The surface that the binder covered on this target, a DHHA1 domain-containing protein from Nitrososphaerota, had two parts: a helical face bearing hydrophobic side chains, and a neighbouring stretch of strands and glycine-rich loop dotted with basic residues. The binder was a 65-residue minibinder. Nothing was tested at the bench, and all structures and effects on binding were model predictions.

Target sequence: MEENSPTMLNSCGRINKSGVGIAICMGDRNVMLQEGEKILSEYRSMIREYMNVLSNERWRTNNMENCVMVNAQGLVPETMTGTISSLIAGSPKNSGKIVILRTDGSEGTIKFSSRKSASCKNSINLSQLMRGGAEQFDGIGGGHEAAAGAKITKDKLDGFLDYLESNVTKMPDRDSNQ

Starting binder: MTLEEAIEEALEEVIAKDISGLFKIPIEKIEDNLFDVGLYYEEDGYIVLANVVDDNLTIIIAKKQ

Predicted complex (target, then binder):
Amino acid sequence: MEENSPTMLNSCGRINKSGVGIAICMGDRNVMLQEGEKILSEYRSMIREYMNVLSNERWRTNNMENCVMVNAQGLVPETMTGTISSLIAGSPKNSGKIVILRTDGSEGTIKFSSRKSASCKNSINLSQLMRGGAEQFDGIGGGHEAAAGAKITKDKLDGFLDYLESNVTKMPDRDSNQ
Amino acid sequence: MTLEEAIEEALEEVIAKDISGLFKIPIEKIEDNLFDVGLYYEEDGYIVLANVVDDNLTIIIAKKQ
């Protein structure tokens, strides 16, 4: 059994265990195992289905020089945009690009997720991109430098898309001088 | 606690006891911005899933079989 992420094993920190998992493992083990396995099975099934549909419905994907824009409205639920965008960003064909995926959110909103591919040279901070854009369009947003999202009302969609496209196409490749 | 710390503690417990686990942590206890959290990956023969469900950071770590 090979493990390719030794940093995670070696860097497991000690944090306050009160309120995390110990009580669940001690008191609710059988129930939690069944619930967890059911949820996991549902996730795997949904991921397979969504990735297959996205691959077949080519109209959903707009491949640009620096970015892949994916329209997952009517397919991917809001709660899975981060997971699906991460999987797309992991595909070798999207190497070097920023992946931005959107889907329908609750109450007339659109949920966005963005991820940098492993080989992305663009220096844009996705958290600043998403938070800045969401604030400009009266939404919410945030995350991390390489993984961030936003949620805006549907009537702001065209403006927010223009904002995203303008900012990702204006960013130069990372300086390769090391 | 941070998101990374919550996942690391959950994974440490699962690995140490060689079991699967379901962990629910109220989002107000997590210091990170949990907007757009969505993790699904494999680590040490376990599958790790983390997402926000009903105001909790829900972490599932299951033995891969």

Each mutant was made from the best design so far, called the parent. Replacements always refer to the binder.

## Mutant 1: G21V/K24D

In the binder's first strand, G21 had no steady target contact, while K24 formed a salt bridge with target E35. The variant's predicted affinity was roughly maintained. It could not be placed confidently, leaving the contacts unknown. Aspartate cannot pair with glutamate as lysine does, so the bridge may have mattered little here. The parent was kept.

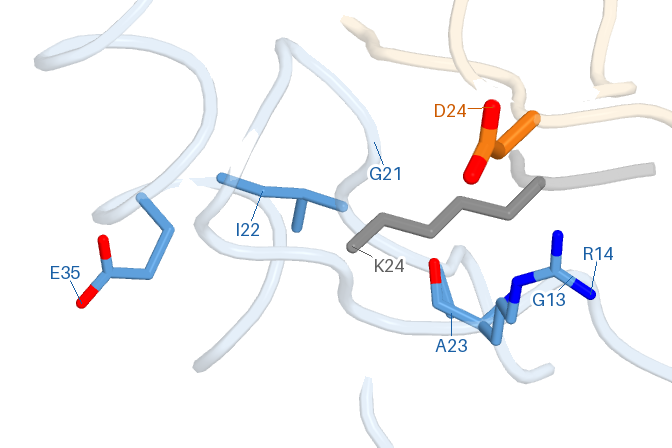
K24D near target E35, with the old side chain gray, the new one orange and target residues blue. These views use one predicted model apiece and draw its polar contacts as dashes; the text follows the consensus of the predictions, so the two can differ.

## Mutant 2: F35K

Binder F35, in a loop, lay against target K111, I140, G141, G149, A150 and K151. The lysine variant was predicted to bind more weakly than the parent. No reliable pose emerged. Glycines leave backbone exposed for a flat ring to cover, and a flexible cation between target lysines was probably a poor substitute.

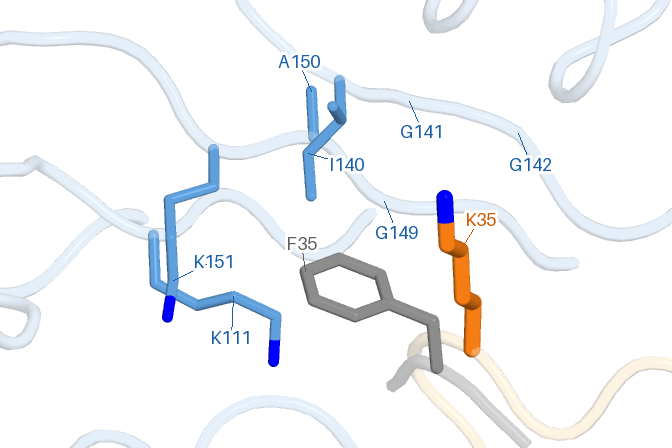
F35K beside target K111, I140, G141 and K151.

## Mutant 3: M1Y

The binder's N-terminal M1 rested on target V20. Computed affinity following M1Y was essentially unchanged. The pose shifted, but tyrosine covered the same valine, suggesting that either bulky side chain served there. The parent stayed.

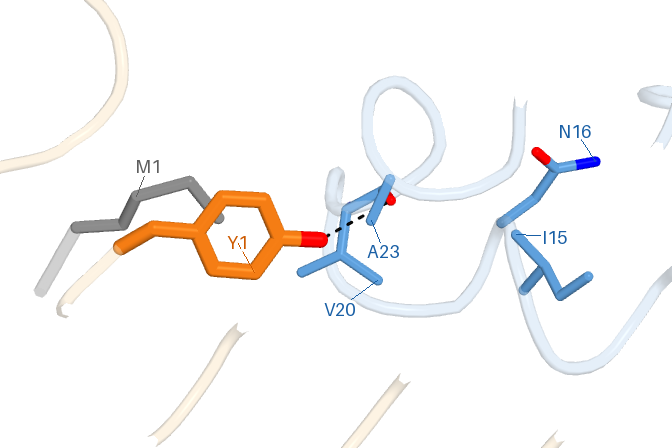
M1Y near target I15 and V20.

## Mutant 4: N51L

N51, in the binder's third strand, hydrogen-bonded to the backbone of target T79. Against the parent, N51L about tied on predicted affinity. In a shifted pose, L51 and binder Y40 packed on target Y43, and binder L49 reached target L40. The new packing may have offset the lost hydrogen bond. The replacement was not kept.

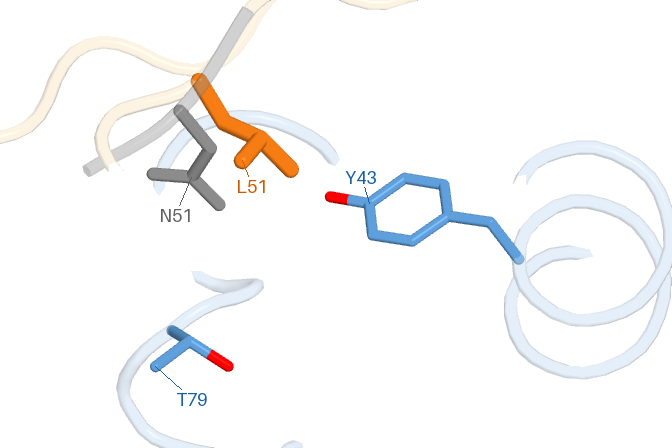
N51L between target Y43 and T79.

## Mutant 5: N33D

Binder loop residue N33 only grazed target G141, G142 and G143. The variant's predicted affinity increased. With the pose shifted, D33 formed a salt bridge with target R131, packed on G142 and G143, and hydrogen-bonded to the G143 backbone, while its own backbone bonded to target H144. A carboxylate probably suited this combination of arginine and exposed backbone. N33D became the parent.

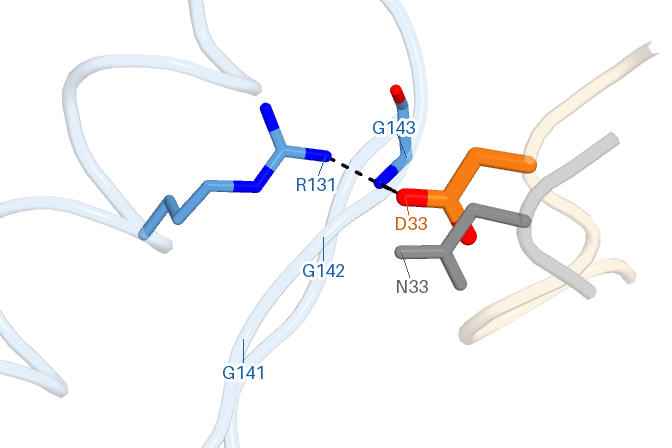
N33D with target R131 and G141 to G143.

## Mutant 6: M1W/D36N

Binder M1 now touched target I22. Binder D36, in the loop, formed salt bridges with target K111 and R115, hydrogen-bonded to S113 and the G149 backbone, and packed on A148. This mutant was predicted to bind far more weakly than the parent, and its pose was uncertain. Asparagine kept the shape but removed the charge, a likely cause, although the tryptophan could have contributed.

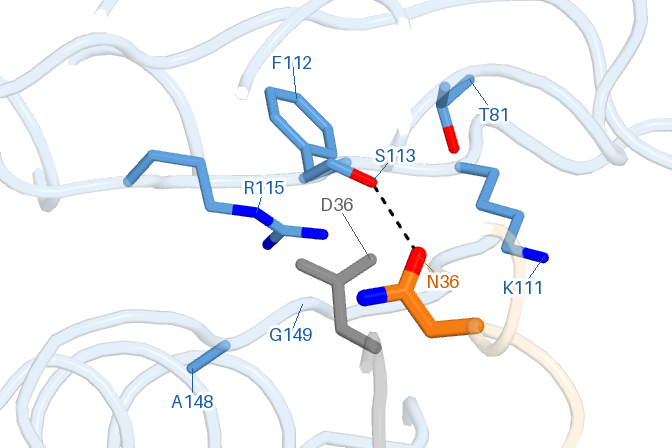
D36N among target K111, S113 and R115.

## Mutant 7: D33N/Y40F

Binder D33 engaged target R131 and the glycine-rich loop. Y40, in the binder's second strand, hydrogen-bonded to target R44 and packed on target I47, T83 and L87. Modelled affinity after both replacements was lower, with no dependable pose. A charge and a hydroxyl had been removed together, and this mutant alone could not separate their effects.

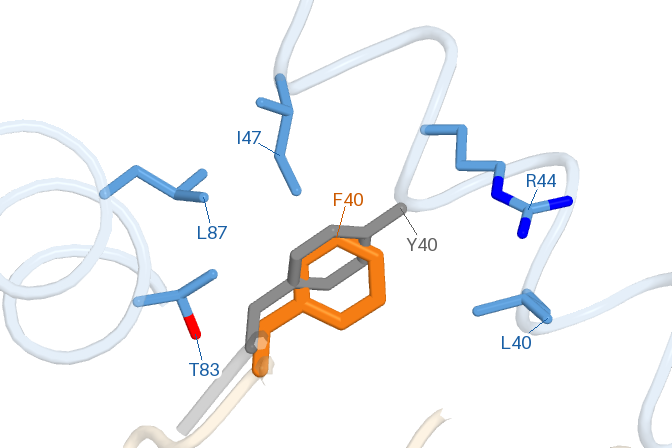
Y40F near target R44, I47, T83 and L87.

## Mutant 8: E9P/L49V

E9, in the binder's helix, had no steady contact in this parent, and L49, in the third strand, packed on target Y43. The variant drew level with the parent on expected affinity. P9 made no steady contact either, and V49 still met Y43 in a shifted pose, so a smaller hydrophobe apparently sufficed. Neither replacement was kept.

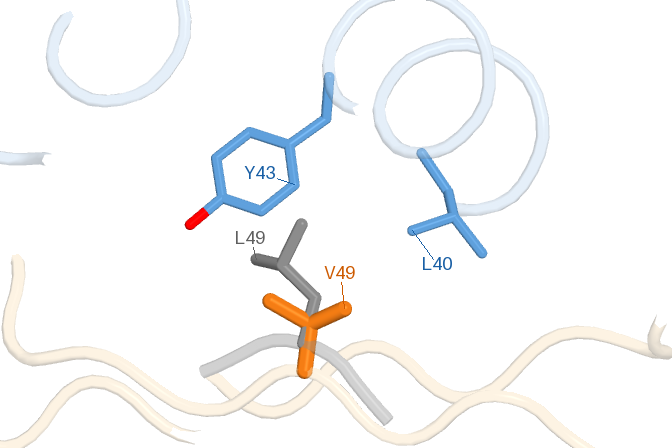
L49V near target L40 and Y43.

## Mutant 9: Y40F

Binder Y40, which bonded to target R44 and packed against the helical face, was now replaced alone. Predicted affinity was about maintained. F40 lost the hydrogen bond but still covered target I47, T83 and L87, and added target L40. The hydroxyl thus seemed dispensable, pointing to D33N as the likelier liability in mutant 7. The parent stayed.

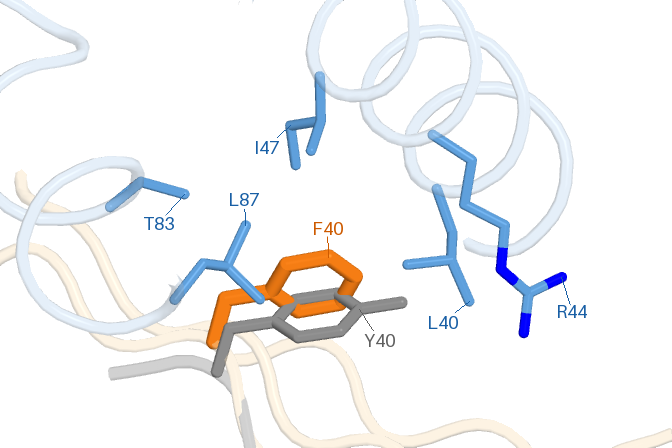
Y40F among target L40, R44, I47 and L87.

## Mutant 10: E13D/D36E

Binder E13, in the helix, had no steady contact, whereas D36 bridged target K111 and R115. The variant was expected to bind more weakly than the parent. It had no trustworthy pose. Glutamate preserved the charge but added a methylene, perhaps misplacing the carboxylate, though an effect of E13D could not be excluded.

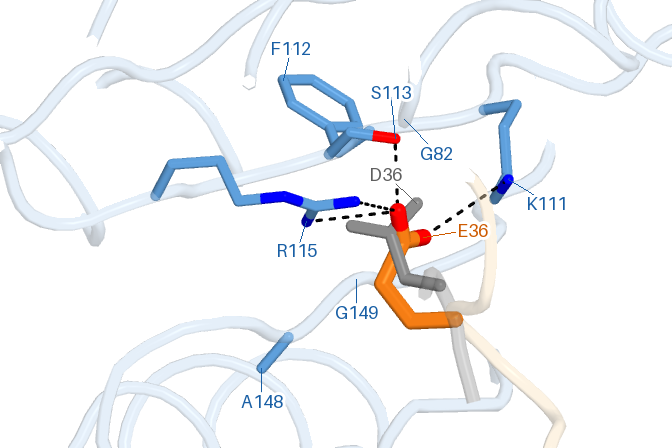
D36E near target K111, S113 and R115.

## Mutant 11: D36Q

Binder D36, held by target K111, S113 and R115, was the only residue replaced. Predicted affinity turned out far lower, and the complex could not be modelled confidently. Glutamine is both longer and neutral, so the result implied a need for aspartate's charge, its short reach, or both.

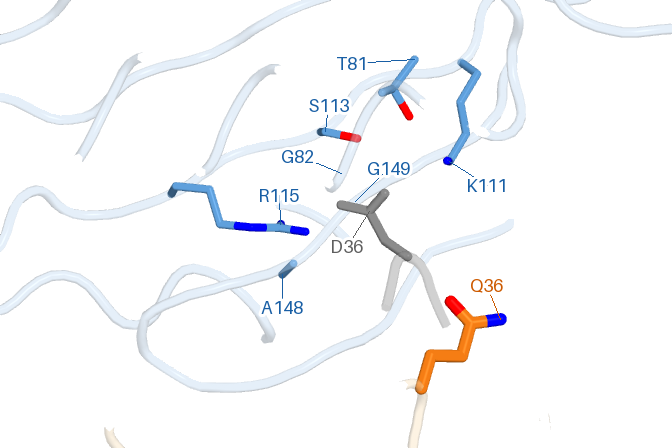
D36Q, laid onto the parent's pose, near target K111, S113 and R115.

## Mutant 12: D33L/V53I

Binder D33 paired with target R131, while V53, in the third strand, had no steady contact. This variant beat the parent on predicted affinity. The pose shifted: L33 made no steady contact, I53 packed on target Y43, and binder L49 gained target L40. Better coverage of the helical face may have outweighed the lost salt bridge, but neither replacement was isolated. Both passed into the new parent.

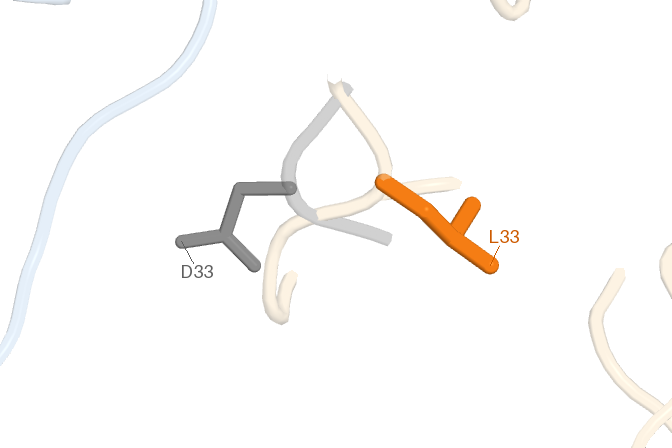
D33L, with the old binder laid onto the new pose and no target residue close enough to draw.

## Mutant 13: D18N/I47T

Binder loop residue D18 had no steady contact, and binder I47, in the third strand, packed on target L40. The variant's computed affinity fell sharply, and no convincing pose was found. A smaller, polar threonine may have weakened packing against the leucine or within the binder, although D18N could share the responsibility.

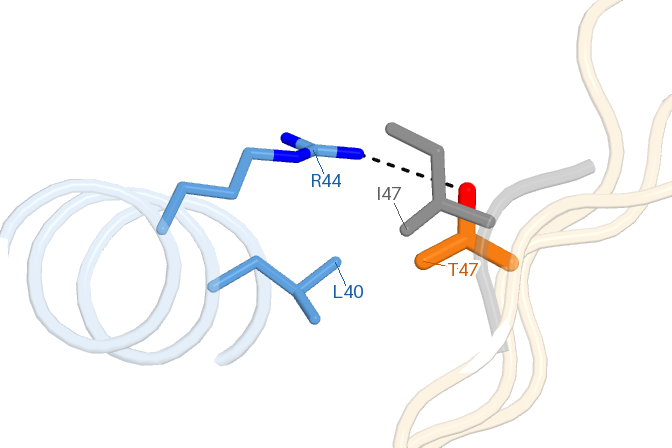
I47T near target L40 and R44.

## Mutant 14: K29Q/L33D

In the binder's loop, K29 brushed target G21, and L33 had no steady partner. The variant was predicted to bind more tightly than the parent. In a shifted pose, Q29 only skimmed target G19, while D33 recovered its links to target R131, G142, G143 and H144. Binder F35 also gained target G149 and A150. The aspartate, now combined with I53, was the plausible cause, although K29Q was never tested alone. This became the parent.

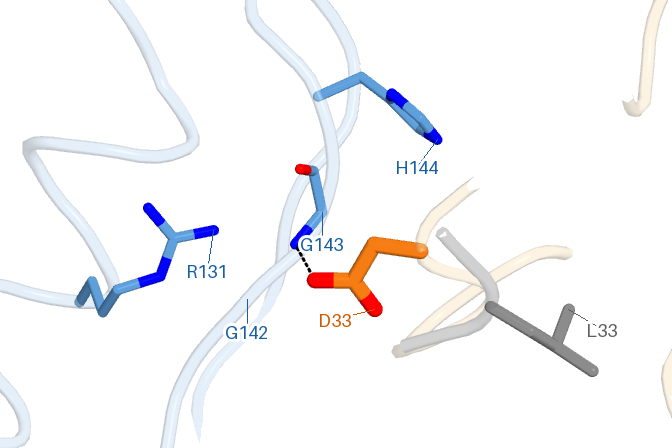
L33D with target R131, G142, G143 and H144.

## Mutant 15: T58Q

T58, in the binder's fourth strand, had no steady target contact. Modelled affinity following T58Q was much lower. The pose shifted, Q58 just reached target I39, and binder Y40 regained target T83. These contacts did not explain the loss. Beta-branched threonine favors strands and may have supported the binder's fold.

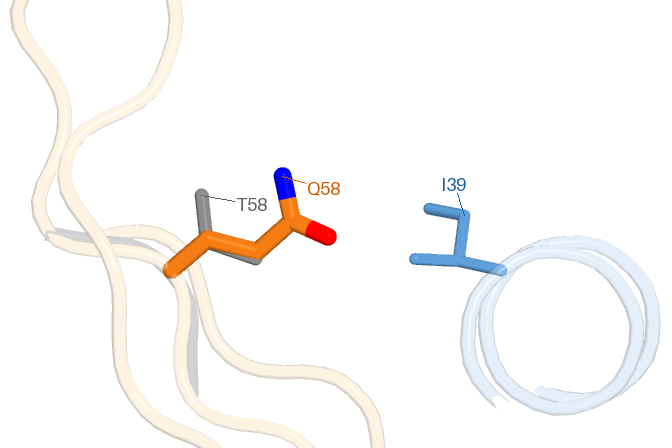
T58Q near target I39.

## Mutant 16: L39M

Binder L39, in the second strand, lightly touched target T83 and S86. Against the parent, L39M won on predicted affinity. Methionine touched the same residues just as lightly, but the pose shifted. Binder D36 gained a hydrogen bond to the target G82 backbone, binder Y40 packed on target R44, and binder G38 lost its bond to target S86. The flexible side chain may have helped its neighbours settle. L39M was carried forward.

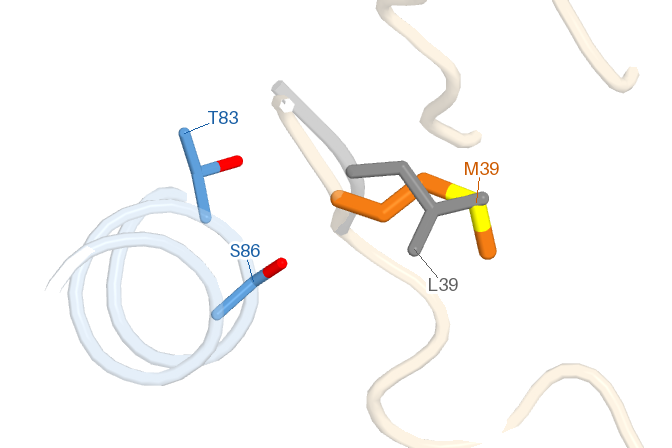
L39M beside target T83 and S86.

## Mutant 17: I19L/D36L

Binder loop residue I19 grazed target R29. Binder D36 bridged target K111 and R115 and hydrogen-bonded to T81, G82 and S113. The variant's predicted affinity decreased greatly, with no reliable pose. Leucine could supply none of those polar interactions, making it a likelier cause than the conservative I19L.

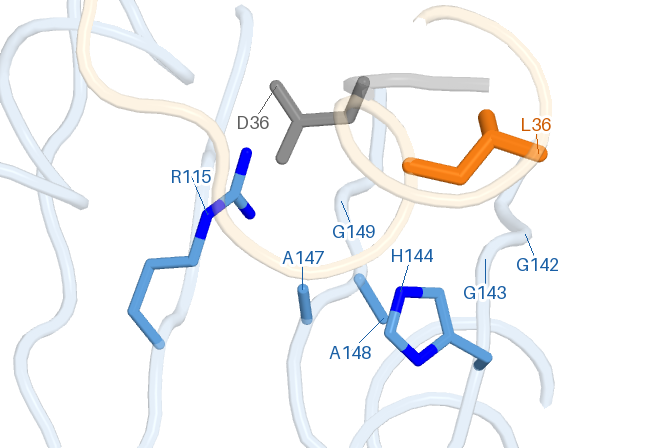
D36L, laid onto the parent's pose, near target R115, A148 and G149.

## Mutant 18: D33N/D36E

Binder D33 lay on target G142 and bonded to the G143 backbone, while D36 held target K111 and R115. This mutant was computed to bind far more weakly than the parent, and its placement was uncertain. Neutralizing one aspartate and lengthening the other probably disturbed the loop's fit, though their shares were unresolved.

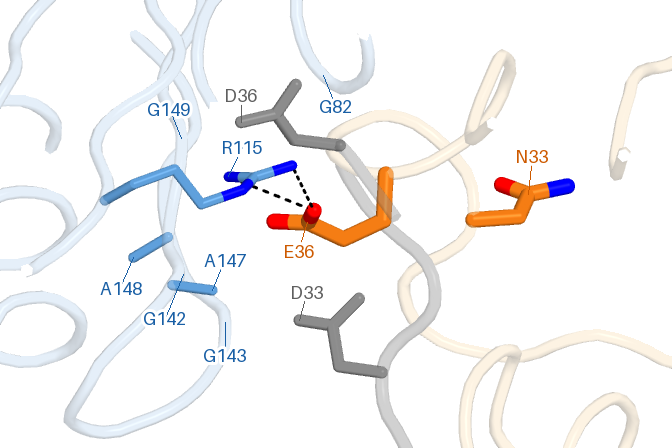
D36E and D33N near target R115, G142 and G143.

## What the target favored

The best design was mutant 16, which differed from the start by K29Q/N33D/L39M/V53I. It had a confidently modelled interface and far better predicted binding than the starting binder.

Final binder: MTLEEAIEEALEEVIAKDISGLFKIPIEQIEDDLFDVGMYYEEDGYIVLANVIDDNLTIIIAKKQ

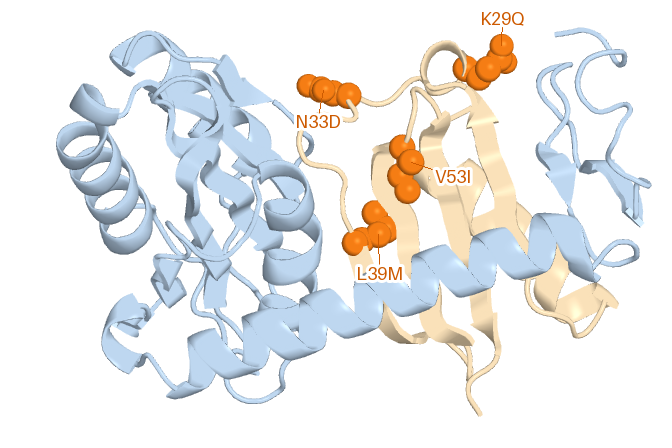
The final complex, with the target pale blue, the binder pale orange and side chains differing from the start as orange spheres.

The predictions favored a binder loop with aspartate at 36, facing target K111, S113 and R115, and phenylalanine at 35, covering target I140 and the nearby glycines. Aspartate was preferred to asparagine at binder position 33, where it bonded to the target G143 backbone. Its salt bridge to R131 was absent from the final model, and leucine had been tolerated there alongside V53I.

On the helical face, the models favored an aromatic ring at binder position 40 and hydrophobic side chains at 49 and probably 53, against target L40, Y43, I47 and L87. Binder L22 and I60 extended this cover toward target M32 and I39, and methionine was preferred to leucine at binder position 39.

The predictions argued against any of the tested replacements of D36, lysine at 35, glutamine at 58, and the D18N/I47T pair.